# Side-chain substitutions in a minibinder against a Nocardia YbaB/EbfC protein

The starting design was a helical minibinder of 89 residues, modelled against a YbaB/EbfC DNA-binding family protein from Nocardia.

Target: MSNPVMDEIEARARRALNRLRDLGDEMAKVRARESSEDGAVTVEVDGSGALRDLRFTSAVSRMSPGEFEQVVVSTAHRAAAEAMARMGALITEFNEESAAQT

Starting design: SLEELIEKFEESLPEEAKPLFRKIAAKVRKLYSAMEAYKKGEGEEEFYEASDEVLELMDELENSGDPSTAVVKVPFYILLFFVAKEYNN

The predicted pose of the binder on its target:
């Protein structure tokens, strides 16, 4: 036996679960890739900031250990910051859509 | 069963989210009990009161930008889907 209020609750719950799944799928696709100024170091991270790829050119062999560390850390920070910005934008868009649909 | 789902969800949640989840669970339990009576032709007022409270809670959670409420949304929606399926069963 159907009931309009129960149907509304079910439909809203199903839509919300689908939207949360879609958000999770979009978040899982986030990647940020940054390179140092001369291209010697490239870092790619996922949406959590976890390292996905780290590439060097031969230019790194001419760096001191301190220069190498600084370049890698600064490049990774920029990649993480970009990933966090993309994640934040997805979450902000999701929250705004949820509010508009109430 | 509804109680088995509630128990498992509560166990999986961080401690700071459990008070809010318990409030959610209370609303879902109220709806489930009122639904069972309503299907027998009883307690129409209680059924619509409980369903209105659930709809209000859905609105409150959907309008909240607070990340601390995010962890309870999935359990809440799953519980509601379970109750709706039980209604049509």
């Amino acid at each position: 036996m159907s009931n309009p209020v129960m149907d509304e609750i079910e439909a809203r719950a199903r839509r919300a679960l689908n939207r949360l799944r879609d958000l999770g799928d979009e978040m899982a696709k986030v990647r940020a890739r940054e390179s140092s100024e001369d291209g010697a170091v490239t870092v790619e991270v996922d949406g959590s900031g976890a390292l996905r790829d780290l590439r060097f050119t031969s230019a790194v062999s001419r760096m001191s250990p301190g220069e190498f560390e600084q370049v890698v850390v600064s490049t990774a920070h920029r990649a993480a910051a970009e990933a966090m910005a993309r994640m934040g934008a997805l979450i902000t868009e999701f929250n705004e859509e949820s509010a508009a649909q109430t | 069963s509804l109680e088995e789902l509630i128990e498992k969800f509560e166990e999986s949640l961080p401690e700071e989210a459990k008070p809010l989840f318990r409030k959610i669970a209370a609303k879902v339990r109220k709806l489930y009990s009122a639904m069972e009576a309503y299907k027998k032709g009883e307690g129409e007022e209680e059924f619509y009161e409980a369903s209105d409270e659930v709809l209000e809670l859905m609105d409150e959670l959907e309008n909240s930008g607070d990340p601390s409420t995010a962890v309870v949304k999935v359990p809440f929606y799953i519980l509601l889907f379970f109750v709706a399926k039980e209604y049509n069963n």

The binder lay mainly against the target's N-terminal helix. From its third helix, F47, Y48 and L55 covered the target between N3 and I9, while D59 and E62 formed salt bridges with target R12. From its fourth, Y77 rested across target A13, A16, L17 and L20, L80 met target I9, and K85 paired with target E10. Binder E62 and N63 also reached the target's last residue, T102.

All structures and outcomes here were computed, and none was measured in an assay. Each candidate was made by substituting binder residues in the running best and was compared with it.

## Candidate 1

With E to Q at position 62, N to Q at 63 and S to D at 64, predicted binding was stronger. Q62 exchanged the salt bridge with target R12 for a hydrogen bond and also bonded to the backbone of target S98 and Q101. An amide can donate hydrogen bonds as well as accept them, which plausibly helped it link both ends of the target. Q63 still touched target T102, and D64 had no lasting contact. All three were carried forward.

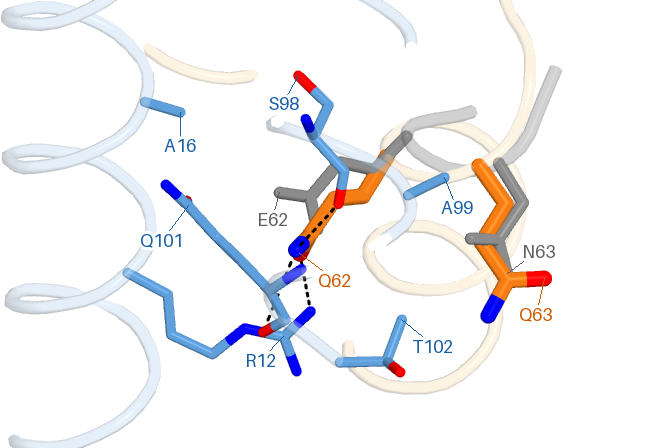
E to Q at 62 and N to Q at 63 near target R12, S98, Q101 and T102, with old side chains gray, new ones orange and target residues blue. Here and below, any dashes link polar atoms that lie close in one sampled model; only those that persist from model to model count as bonds in the text.

## Candidate 2

Substituting F to I at position 47, Q to M at 62 and V to T at 83 made predicted affinity far lower. No reliable binding arrangement emerged. Losing the ring against target N3 and M6, or the amide bonded to target R12, may have been responsible.

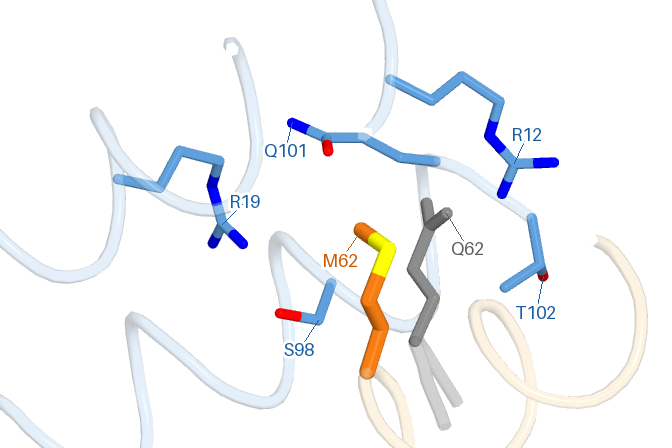
Q to M at 62, with target R12, S98, Q101 and T102.

## Candidate 3

Y to S at position 38, S to Y at 51 and G to Y at 65 were computed to be highly unfavorable. The binder could not be placed with confidence. S51 had only grazed target V5 and I9, but a tyrosine there may have lacked room.

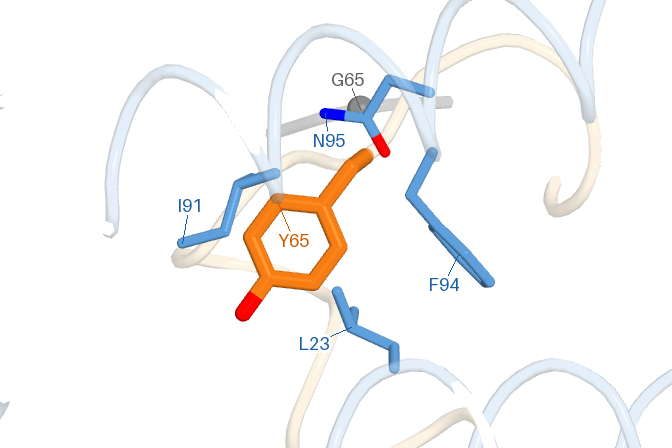
G to Y at 65, overlaid on the earlier pose, near target I91, F94 and N95.

## Candidate 4

After S to G at position 51, G to K at 65 and A to L at 70, the modelled interface improved. Leucine reached target I91 and F94, a hydrophobic patch that alanine had left unused and a likely source of the gain. K65 preserved the backbone hydrogen bond to target N95, and G51 remained in faint contact. This became the running best.

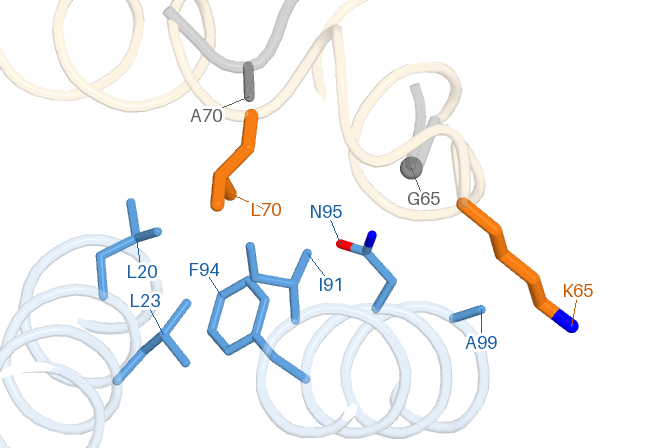
G to K at 65 and A to L at 70, beside target L23, I91, F94 and N95.

## Candidate 5

L to F at position 31, Q to K at 63 and V to R at 74 increased predicted affinity. The phenylalanine spanned target M6 and I9, where leucine had reached only M6. That wider nonpolar cover may have outweighed the other changes: K63 gave up a backbone partner in target A99 and lay against T102, while R74 merely brushed target L20, which valine had pressed against. All three were kept.

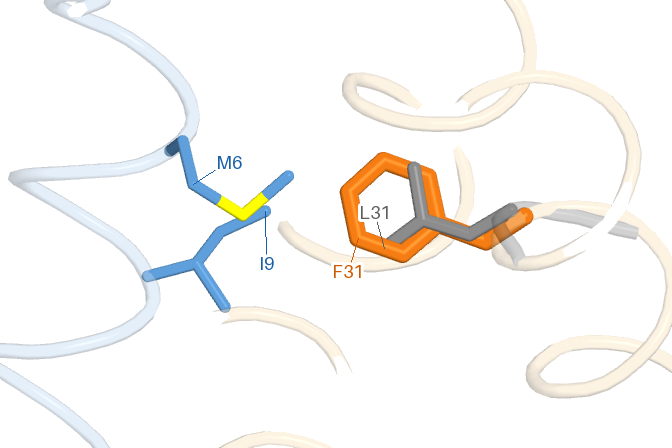
L to F at 31, with target M6 and I9.

## Candidate 6

The modelled interface deteriorated sharply with R to I at position 74, Y to V at 77 and L to F at 80. No dependable pose was found. Valine was probably too short to replace a ring stretching from target A13 to L20, and phenylalanine may have crowded target I9.

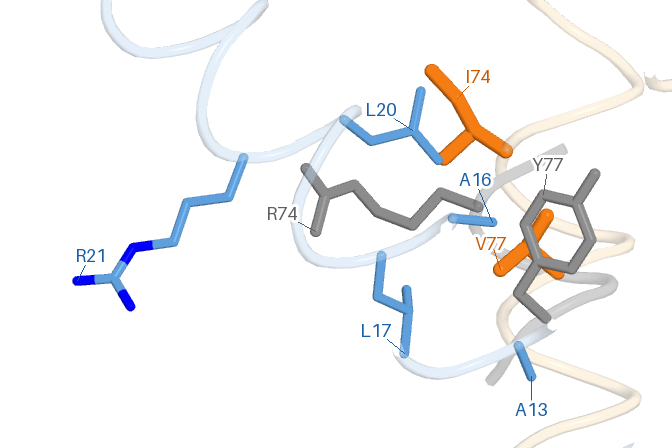
Y to V at 77 and R to I at 74, near target A13, A16, L17 and L20.

## Candidate 7

For F to W at position 31, K to A at 63 and Y to D at 77, predicted binding was much weaker. The binder's placement became uncertain. Aspartate would bring a charge to the nonpolar surface Y77 had covered, a plausible penalty, though the bulkier tryptophan could also have mattered.

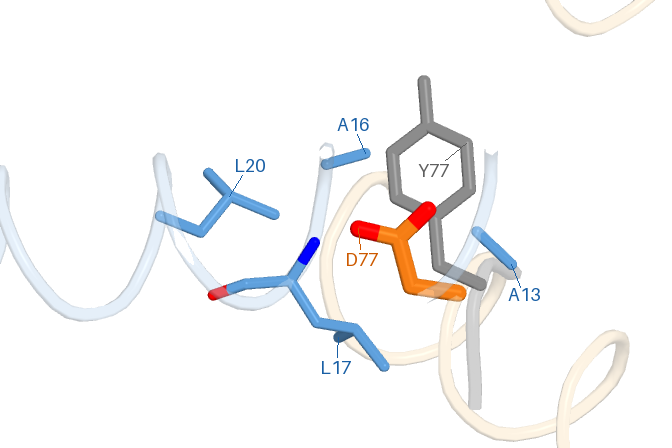
Y to D at 77, overlaid on the earlier pose, with target A13, A16, L17 and L20.

## Candidate 8

F to N at position 47, D to H at 64 and L to Y at 80 lowered predicted affinity greatly. N47 hydrogen-bonded to target N3 but no longer covered M6, and Y80 hardly reached target I9. Binder Y48 lost its bond to target N3, and Q62 its side-chain hold on target S98. New bonds from binder N88 to target D7 and E10 apparently could not compensate.

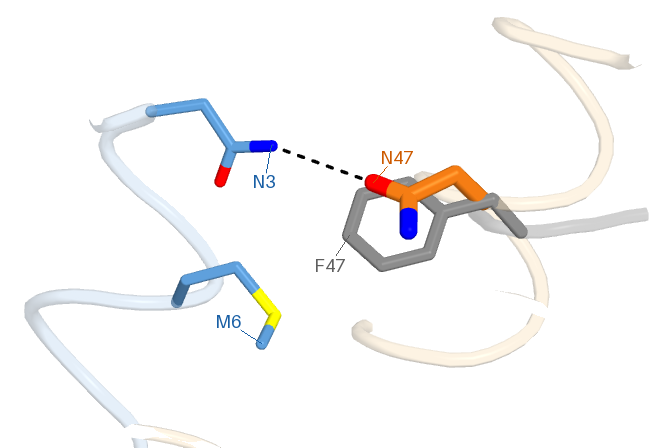
F to N at 47, beside target N3 and M6.

## Candidate 9

M to I at position 58, F to V at 81 and K to E at 85 were computed to be favorable. Positions 81 and 85 both switched from target E10 to R14, so the reversed charge found a new salt bridge. I58 kept target R12 but released I9 and A13, while binder L80 gained A13 and Y38 bonded to target N3. The smaller side chains may have let the helices settle together. This became the running best.

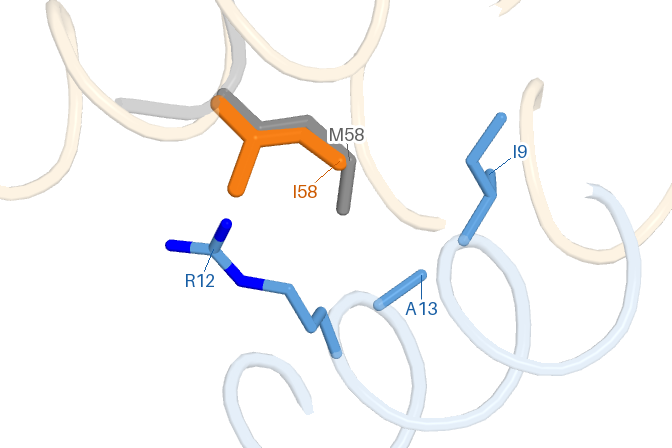
M to I at 58, with target I9, R12 and A13.

## Candidate 10

Predicted affinity fell steeply with Y to V at position 48, G to F at 51 and K to E at 73. No convincing complex formed in the model. Valine could not reproduce tyrosine's hydrogen bond to target N3, and a ring at 51 again may have obstructed target V5 and I9.

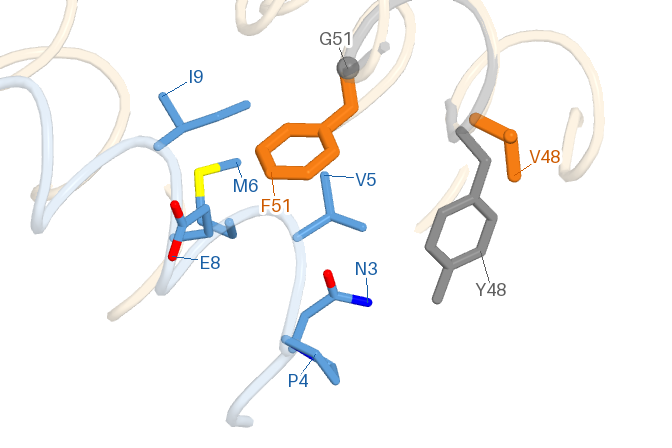
Y to V at 48 and G to F at 51, overlaid on the earlier pose, near target N3, V5 and I9.

## Candidate 11

G to D at position 51, Y to Q at 77 and L to G at 80 left predicted binding far weaker. The pose was unresolved. Together, these substitutions would strip nonpolar cover from the target between I9 and L20 and put a charge near its V5.

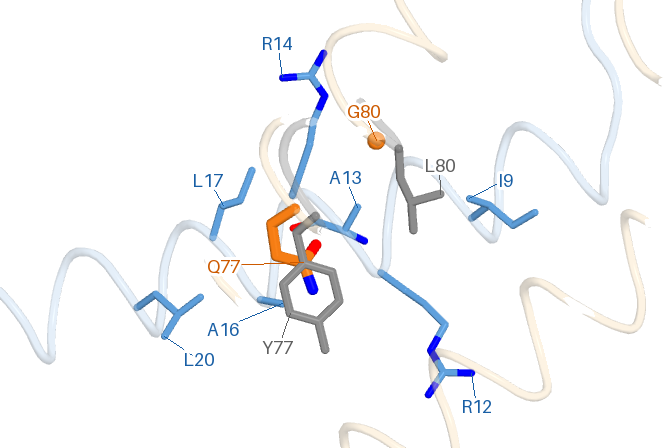
Y to Q at 77 and L to G at 80, overlaid on the earlier pose, along target I9, A13, L17 and L20.

## Candidate 12

With L to Y at position 55, Q to T at 62 and K to V at 65, predicted affinity was lower. Y55 added a hydrogen bond to the backbone of target V5. However, T62 touched only target S98 and made none of glutamine's hydrogen bonds, probably for lack of reach. V65 kept target N95 but lost E96.

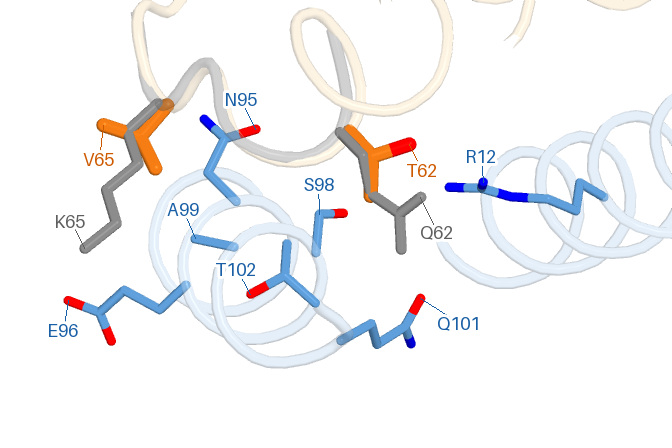
Q to T at 62 and K to V at 65, with target R12, N95, E96 and S98.

## Candidate 13

Y to F at position 48, P to E at 67 and R to H at 74 caused the modelled interface to deteriorate severely. The binder shifted, leaving F48 faintly touching target A28 and neither E67 nor H74 in stable contact. Removing the hydroxyl that had bonded to target N3 may have loosened that end, although the substitutions were not separated.

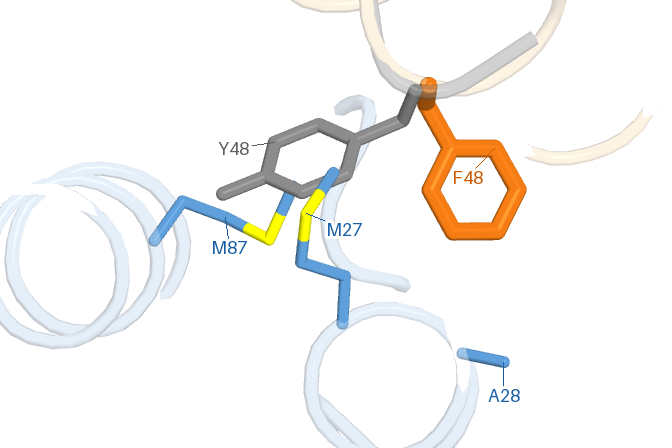
Y to F at 48, with the old binder overlaid on the new pose, near target M27, A28 and M87.

## Candidate 14

Following K to H at position 65, E to T at 85 and Y to L at 87, predicted binding was far weaker. H65 still bonded to target N95, but T85 could not form the salt bridge with target R14. L87 abandoned tyrosine's contacts with target M1, N3 and M6, and binder Q62 lost bonds to target S98 and A99. Both ends of the interface thus appeared to loosen.

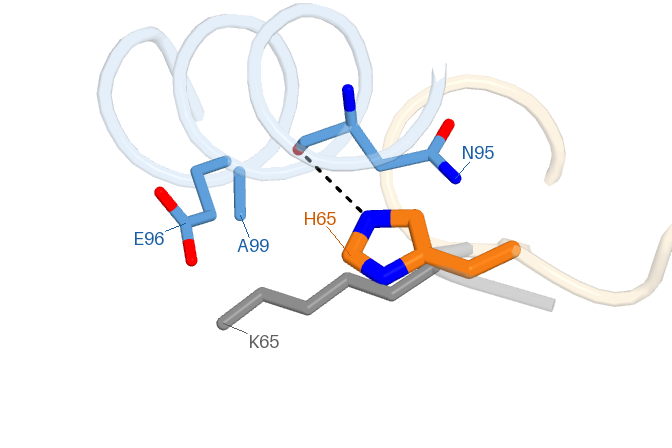
K to H at 65, beside target N95, E96 and A99.

## Candidate 15

V to A at position 54, P to W at 67 and L to I at 80 proved very unfavorable in the computation. The pose moved: positions 54 and 80 left target I9 for L17, binder Y48 lost target N3 and V5, and W67 found no consistent partner. The original side chains around target I9 may have helped hold the helices in register.

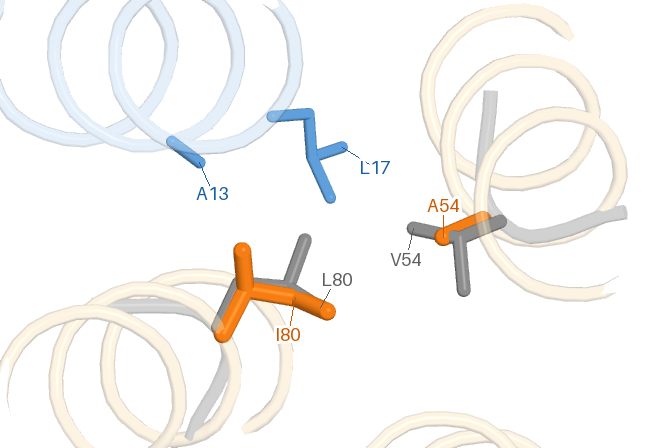
L to I at 80 and V to A at 54, with the old binder overlaid on the new pose, near target A13 and L17.

## Candidate 16

Predicted affinity decreased with F to V at position 31, Q to L at 62 and R to Y at 74. V31 lost target M6 and I9. L62 still lay against target S98 and T102, but its side chain could not hydrogen-bond. These losses seemingly outweighed the closer contact of Y74 with target L17 and L20.

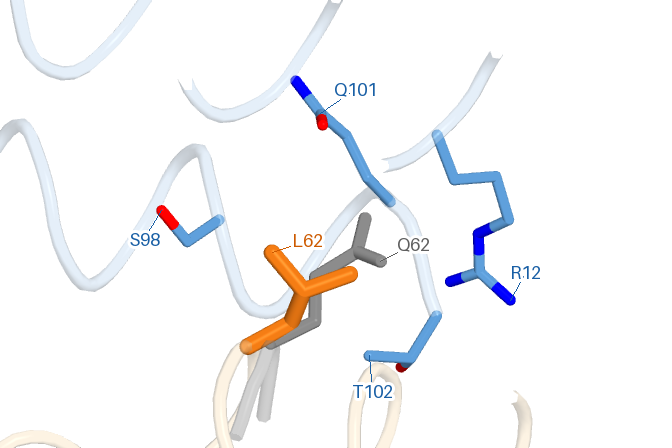
Q to L at 62, with target R12, S98, Q101 and T102.

## Candidate 17

M to A at position 35, R to K at 74 and L to Q at 80 gave much lower predicted affinity. K74 gained contact with target L20, but A35 scarcely reached target M6, and polar Q80 kept target I9 while losing A13. Binder Q62 lost its bond to target R12, and E85 sat close to the like charge of target E10. Thinner hydrophobic cover and repulsion could both have contributed.

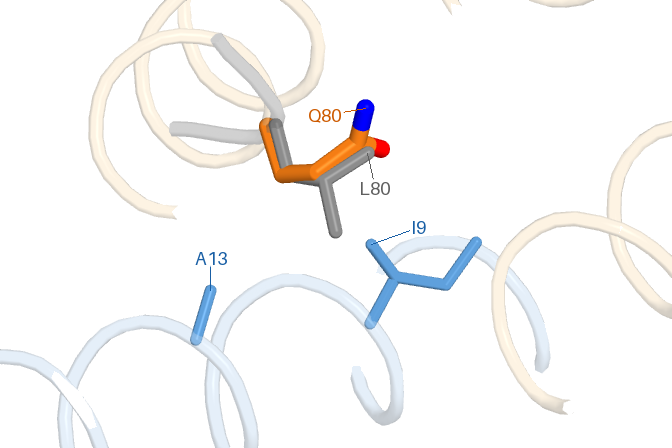
L to Q at 80, beside target I9 and A13.

## Candidate 18

With F to V at position 47, Q to N at 62 and Y to F at 87, the modelled interface deteriorated greatly. No trustworthy pose remained. Each substitution trimmed a contacting side chain, removing a ring from target M6, shortening the amide near target R12, or deleting the hydroxyl near target M1.

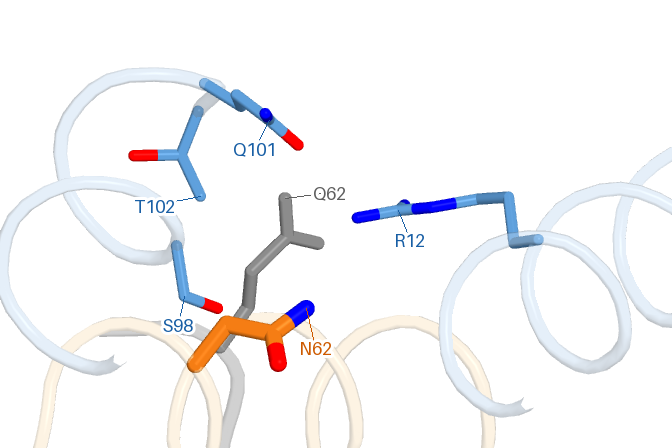
Q to N at 62, overlaid on the earlier pose, with target R12, S98, Q101 and T102.

## What the predictions favored

The best design overall was candidate 9, which incorporated candidates 1, 4 and 5. Its predicted binding was far stronger than that of the starting design, and its interface was modelled with confidence.

Final design: SLEELIEKFEESLPEEAKPLFRKIAAKVRKFYSAMEAYKKGEGEEEFYEAGDEVLELIDELQKDKDPSTLVVKRPFYILLVFVAEEYNN

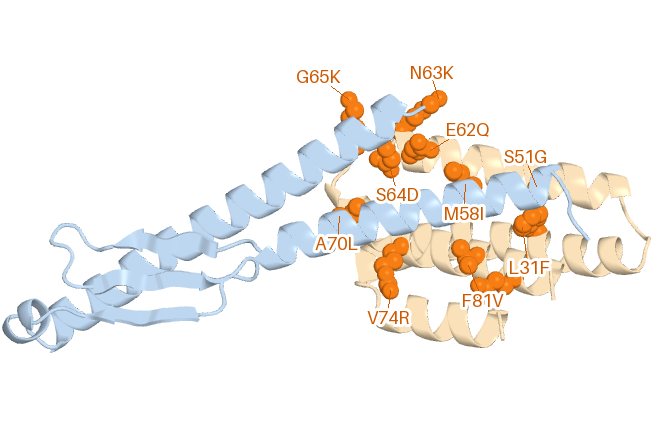
The final complex, with the target pale blue, the binder pale orange and side chains that differ from the start as orange spheres.

Because substitutions always came in groups, the preference at any single position remains an inference. The predictions favored hydrophobic cover along the target's N-terminal helix: binder F31, M35 and F47 around target M6, V54, L55 and L80 around target I9, and the ring of Y77 across target A13 to L20. Leucine at binder position 70 extended this cover to target L23, I91 and F94.

Around that core, they favored polar groups with suitable reach. Binder tyrosines 38, 48 and 87 hydrogen-bonded to the target's N-terminus, D59 and E85 paired with target R12 and R14, and Q62 linked target R12 to the S98 backbone.

The predictions disfavored candidates with bulky or charged residues at binder position 51, smaller side chains at 47 or 77, or replacements for Y48, Y87 or Q62. Position 80 appeared to need leucine's particular shape, since larger, smaller, polar and isomeric replacements all accompanied much weaker predicted binding.